# Substitutions in a minibinder against a SWIM-type domain-containing protein

Target, a SWIM-type domain-containing protein: MRLYYKDIKNLLKESYLSSGRDYFNKGKVRNVSINKSHAKSEVVGSSVYRVKLEYDGPFLSGKCSCPAFVYYGPCKHMAATGFALIDLDRKEYRSSMCPGYVDEQTLLERFLLKKTNKELISIIVRLGDQHPEIFEELEDEEYEQFTQSKFSKSENYV

Starting binder, 87 residues: GIEYEVKSFEEVLKVFEKLKEQNIVKIQPVEENVIQIYFPGQAARIDARKGKKPKLILLNMNEKEAKELLKKYKELKEELEKLIIKQ

Predicted structure:
């Protein structure tokens, strides 16, 4: 089961998103279990509430044992569980060897490995023009010496 | 959220049951007269608990978002206009 922030946002009243994130950040979500189609958790509030989130095609649904779910609909405990799933999925796939998931850094590396040296130089120069601070952080004495030896100040130019 | 007072819980539920058959929504009973409804990326609730007038609630939407949802699902808009109680 894989979740994105927009899925949690769309499930809940706007006021519950911040409360749910706060519950997650404070470590109140525990005993998270994940299957292909659903996830379960416990959320510590005034009591311990049992939460289920379920994916069925494009539909994210869920329930909570708290009174607010019954009276008002999807609750902050469901939001907190959603944030825990996103965080857990991110950490697991960063460190896992899952064949179906590749992190952004690995994708970028694969893309760059297909480039020639000339193409890589072109990319680096273009990014440096957009973000000149990257050249300021180069810790390469050879580059610094090269720039100093190749260029004098334009004192003789008008 | 956007709330509509409606004439009949059963008639509004029939509208959503028809949309469920078209795979437009998922319907989740919460209790006897409380139904949670899921669109792809949006949610709604039918609330007809004892001591309350029946309501359709478009969850986590402003007026613009609600209009866009109803524009996307023309059949839903047409049936709701028949079932919503004006003030």
């Amino acid at each position: 089961m894989r979740l994105y922030y927009k899925d949690i946002k769309n499930l809940l009243k706007e006021s519950y998103l911040s409360s749910g994130r706060d519950y997650f950040n404070k470590g109140k979500v525990r005993n998270v279990s994940i299957n292909k189609s659903h996830a379960k958790s416990e959320v510590v509030g005034s009591s311990v509430y049992r939460v289920k989130l379920e994916y069925d095609g494009p539909f994210l649904s869920g329930k909570c044992s708290c009174p607010a779910f019954v009276y008002y609909g999807p609750c902050k405990h469901m939001a907190a569980t959603g944030f825990a799933l996103i965080d857990l999925d991110r950490k697991e796939y960063r460190s896992s060897m899952c064949p179906g998931y590749v992190d952004e850094q690995t994708l970028l590396e694969r893309f760059l490995l297909k480039k020639t040296n000339k193409e890589l130089i072109s990319i680096i120069v273009r990014l440096g023009d957009q973000h000149p601070e990257i050249f300021e952080e180069l810790e390469d004495e050879e580059y610094e010496q090269f720039t100093q030896s190749k260029f004098s100040k334009s004192e003789n130019y008008v | 959220g956007i709330e509509y007072e409606v004439k009949s819980f059963e008639e509004v539920l029939k509208v959503f049951e028809k949309l469920k058959e078209q795979n437009i929504v998922k319907i989740q009973p919460v209790e006897e007269n409380v139904i949670q409804i899921y669109f792809p990326g949006q949610a709604a609730r039918i609330d007809a608990r004892k001591g309350k007038k029946p309501k359709l609630i478009l969850l986590n939407m402003n007026e613009k978002e609600a209009k866009e949802l109803l524009k996307k699902y023309k059949e839903l808009k047409e049936e709701l206009e028949k079932l919503i109680i004006k003030q």

The target site combines strand residues E54 and S61 to K63, loop residues including G57 to L60, and two helix-and-loop patches, K9 to K13 and F69 to P74. The binder meets it with three strands and nearby loops. All structures and binding effects here are computed, not measured. Each variant is compared with the parent sequence, the best design up to that point.

## K to E at position 26

Changing K to E at position 26 puts the variant far behind in the prediction. In the binder's second strand, K26 forms a salt bridge with target E54, hydrogen-bonds to S61 and touches F59. The variant cannot be placed reliably, but reversing the charge probably turns attraction to E54 into repulsion.

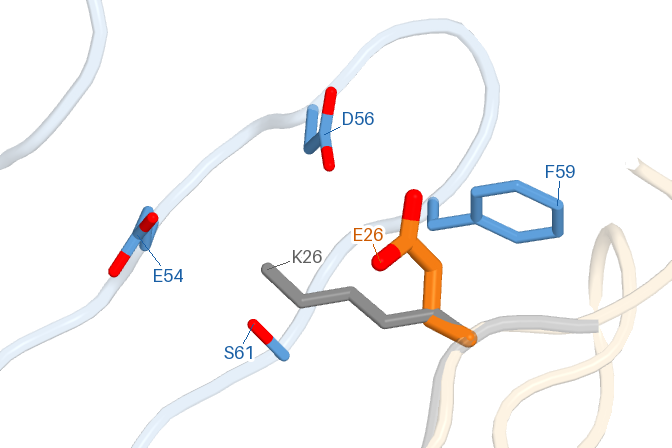
K to E at position 26, overlaid on the parent pose near target E54, D56, F59 and S61, with the old side chain gray, the new one orange and target residues blue. The close-ups each come from a single predicted structure, whose polar contacts are dashed; a bond that most other predictions lack is treated as absent in the text.

## I to P at position 24 and Y to P at position 38

Together, I to P at position 24 and Y to P at position 38 are computed to be strongly unfavorable. Binder loop residue I24 only grazes target F59, whereas Y38, in the third strand, rests against L11, L60 and S61. No dependable pose emerges. Proline removes the aromatic ring and may distort the strand, though neither substitution is tested alone.

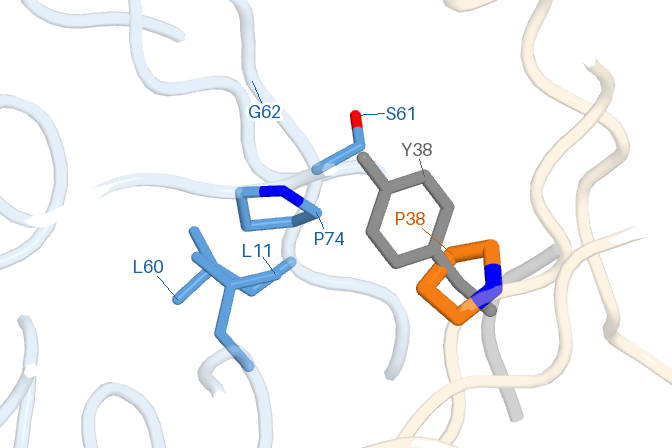
Y to P at position 38, overlaid on the parent pose near target L11, L60 and S61.

## Q to E at position 28 and P to K at position 40

Combining Q to E at position 28 with P to K at position 40 is expected to hurt greatly. The binder's second-strand Q28 hydrogen-bonds to the target's G62 backbone, and loop residue P40 lies against P58 and F59. The new arrangement is uncertain. Glutamate lacks glutamine's hydrogen-bond donor and lysine lacks proline's rigidity, so either could contribute.

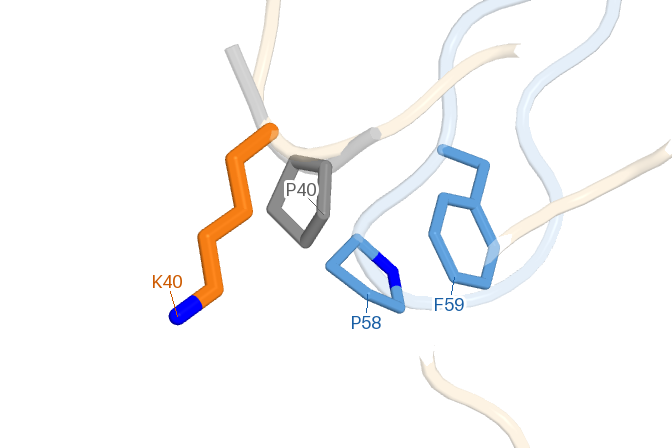
P to K at position 40, overlaid on the parent pose near target P58 and F59.

## Q to T at position 36 and D to Y at position 47

The variant with Q to T at position 36 and D to Y at position 47 comes out behind in the prediction, with no reliable pose. These binder strand residues start with little contact, Q36 brushing target G73 and P74, and D47 brushing Y71. Such light contacts do not explain the loss.

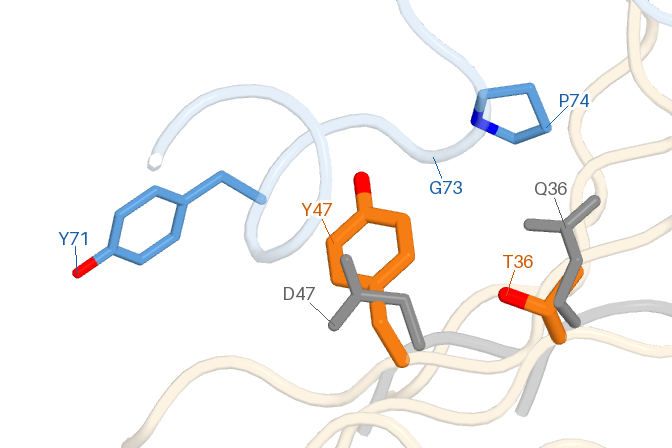
Q to T at position 36 and D to Y at position 47, with target Y71, G73 and P74.

## A to K at position 43 and R to N at position 45

A to K at position 43, paired with R to N at position 45, is computed to be highly unfavorable. In the binder's fourth strand, A43 just reaches target L11, while R45 hydrogen-bonds to the backbone of F69 and V70. The variant's placement is unresolved. Asparagine may be too short for those bonds, and lysine may suit the nonpolar L11 poorly.

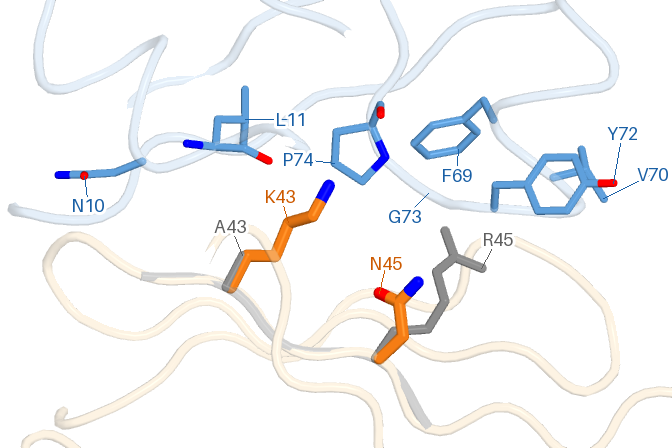
A to K at position 43 and R to N at position 45, overlaid on the parent pose near target L11, F69 and V70.

## N to D at position 60

N to D at position 60 falls far behind in the prediction and yields no trustworthy pose. Binder loop residue N60 touches target L12 and hydrogen-bonds to the backbone of K9 and L12. Aspartate is similar in size but cannot donate side-chain hydrogen bonds to backbone carbonyls, a plausible cause.

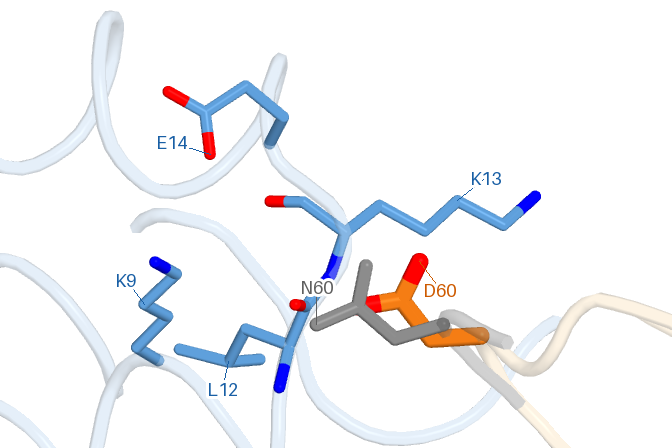
N to D at position 60, with target K9, L12, K13 and E14.

## F to R at position 39

F to R at position 39 is expected to hurt. The binder's third-strand F39 hardly meets target F59, and the variant's docking is uncertain. The phenylalanine may matter more for supporting the binder's own structure than for contact.

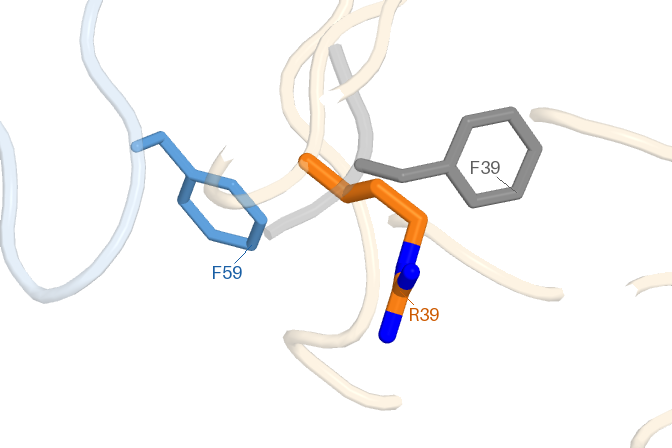
F to R at position 39, overlaid on the parent pose near target F59.

## F to W at position 39

F to W at position 39 is computed to be unfavorable, also without a dependable pose. Keeping an aromatic ring near target F59 is not enough, which suggests that phenylalanine's particular size and shape matter.

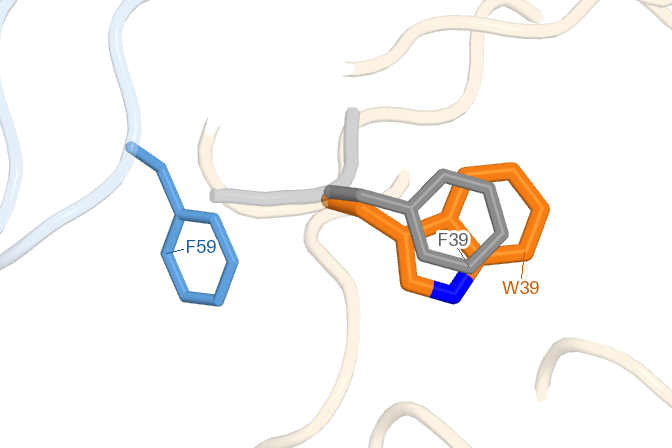
F to W at position 39, with target F59.

## K to L at position 26 and V to F at position 30

With K to L at position 26 and V to F at position 30, the design lands far behind in the prediction and cannot be positioned reliably. Leucine cannot reproduce lysine's bonds to target E54 and S61. Phenylalanine might also crowd target F69, which the binder's V30 touches from the second strand. The two effects cannot be separated.

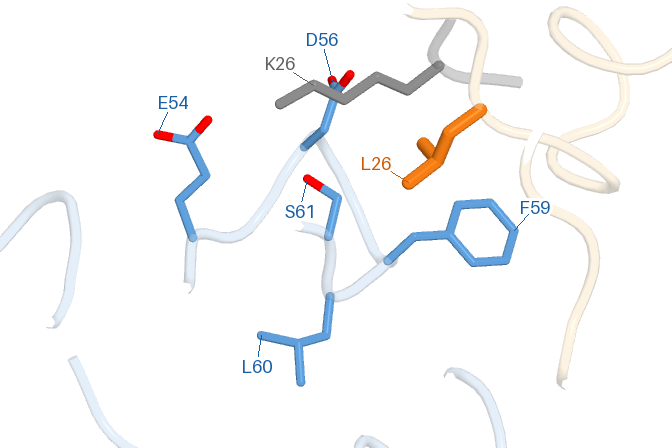
K to L at position 26, with target E54, D56, F59 and S61.

## A to P at position 43

A to P at position 43 comes out ahead in the prediction and enters the parent sequence. Where alanine only skims target L11, proline sits against it. The added nonpolar contact appears to outweigh a lost hydrogen bond between the binder's G41 backbone and target N10.

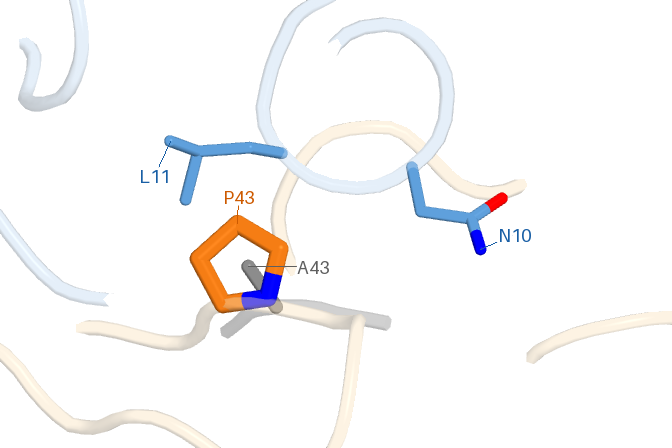
A to P at position 43, with target N10 and L11.

## Q to H at position 28 and P to N at position 43

Q to H at position 28 together with P to N at position 43 is expected to hurt severely, and the pose is unresolved. Histidine may not preserve glutamine's bond to the target's G62 backbone, while polar asparagine replaces the proline lying against L11. Either could be responsible.

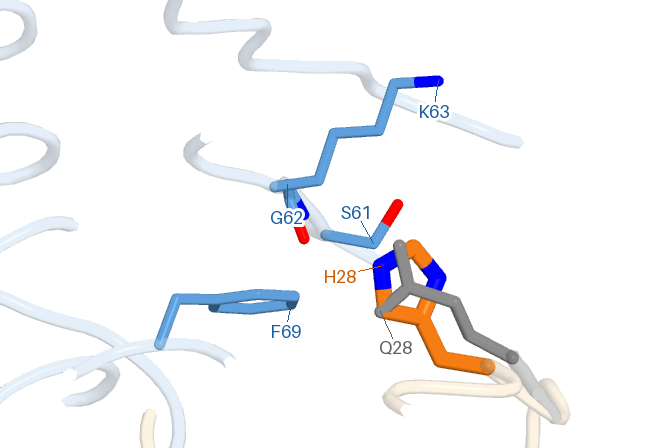
Q to H at position 28, overlaid on the parent pose near target S61, G62 and K63.

## F to M at position 39

F to M at position 39 is computed to be strongly unfavorable. Phenylalanine's faint contact with target F59 gives way to no consistent contact. That difference seems too small to explain the result, again suggesting a role within the binder.

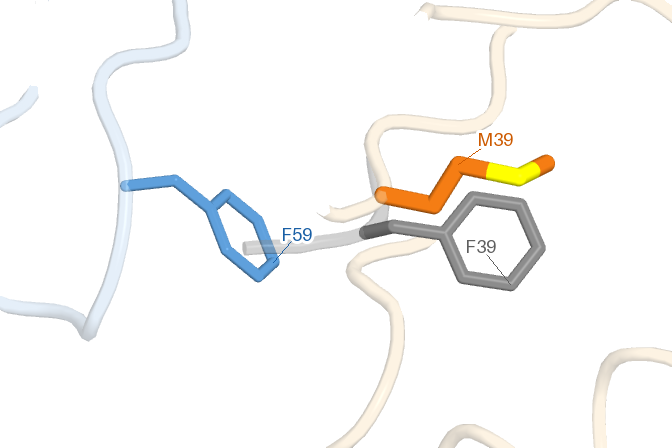
F to M at position 39, with target F59.

## Q to F at position 28 and P to E at position 40

The combination of Q to F at position 28 and P to E at position 40 comes out far ahead in the prediction, and both join P43 in the parent sequence. Binder F28 gives up glutamine's hydrogen bond to target G62 but spreads across E54, S61, G62 and K63. E40 touches F59, as proline did.

Elsewhere, binder N23 gains contact with target G57, Q36 with F69, and Y38 with G62. Binder K26 loses its packing against D56 and F59 and its hydrogen bond to S61. A broad ring covering the target's strands is a plausible source of the gain, but neither substitution is isolated.

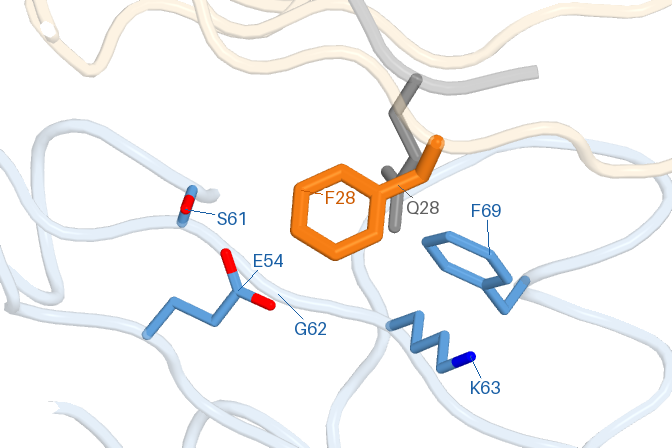
Q to F at position 28, with target E54, S61, G62 and K63.

## L to W at position 59

L to W at position 59 is expected to hurt, so the parent sequence stands. Binder loop residue L59 lightly touches target K13 and Y72 to P74, whereas tryptophan lies against Y72 and G73 and hydrogen-bonds to the Y72 backbone. Binder N60 trades a hydrogen bond to the target's N10 backbone for one to L11. The bulky ring may disturb this loop, but the contacts offer no clear explanation.

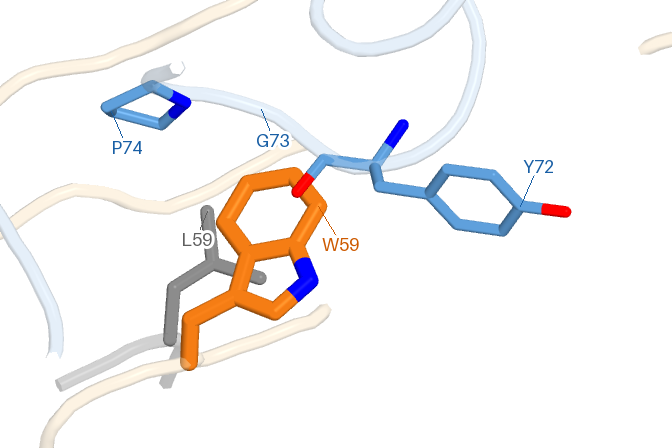
L to W at position 59, with target Y72, G73 and P74.

## F to M at position 39

On the parent sequence carrying F28, E40 and P43, F to M at position 39 comes out behind in the prediction. Neither side chain consistently touches the target, but binder N23 loses contact with target G57, consistent with an indirect effect.

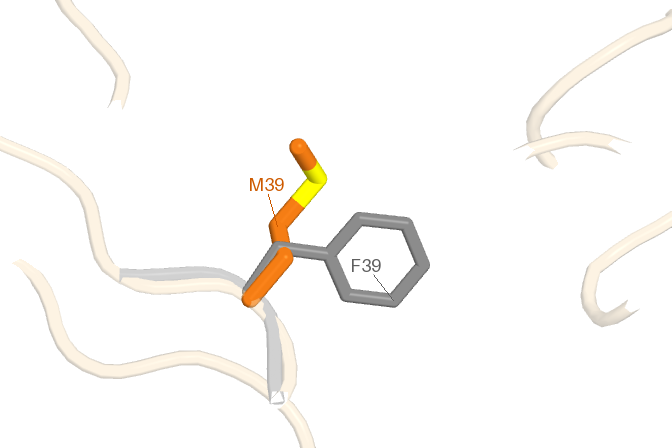
F to M at position 39, with no target residue close enough to be drawn.

## The resulting design and what the target favors

The best design carries Q to F at position 28, P to E at position 40 and A to P at position 43. It comes out far ahead of the start in the prediction, with a confidently modelled interface.

Final sequence: GIEYEVKSFEEVLKVFEKLKEQNIVKIFPVEENVIQIYFEGQPARIDARKGKKPKLILLNMNEKEAKELLKKYKELKEELEKLIIKQ

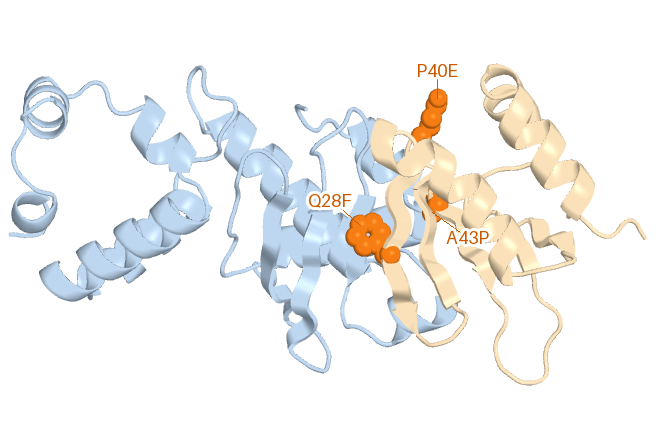
The final complex, with the target pale blue, the binder pale orange and side chains that differ from the start as orange spheres.

Along the target's strands, the predictions favor a positive charge at binder position 26, where lysine pairs with E54 and D56, and phenylalanine at 28, tested only alongside E40. Target L11 suits compact, nonpolar P43 and aromatic Y38. Binder R45 and N60 provide hydrogen-bonding groups for the target backbone at F69 and V70, and at K9, N10 and L12, respectively. Binder V30, E31, Q36 and R49 complete the coverage of target F69 to Y71.

The predictions disfavor acidic residues at binder positions 26 and 60, tryptophan at 59, and all tested replacements of F39, despite its minimal contact. Proline at 38 and a shorter side chain at 45 also warrant caution, although that evidence comes from paired substitutions.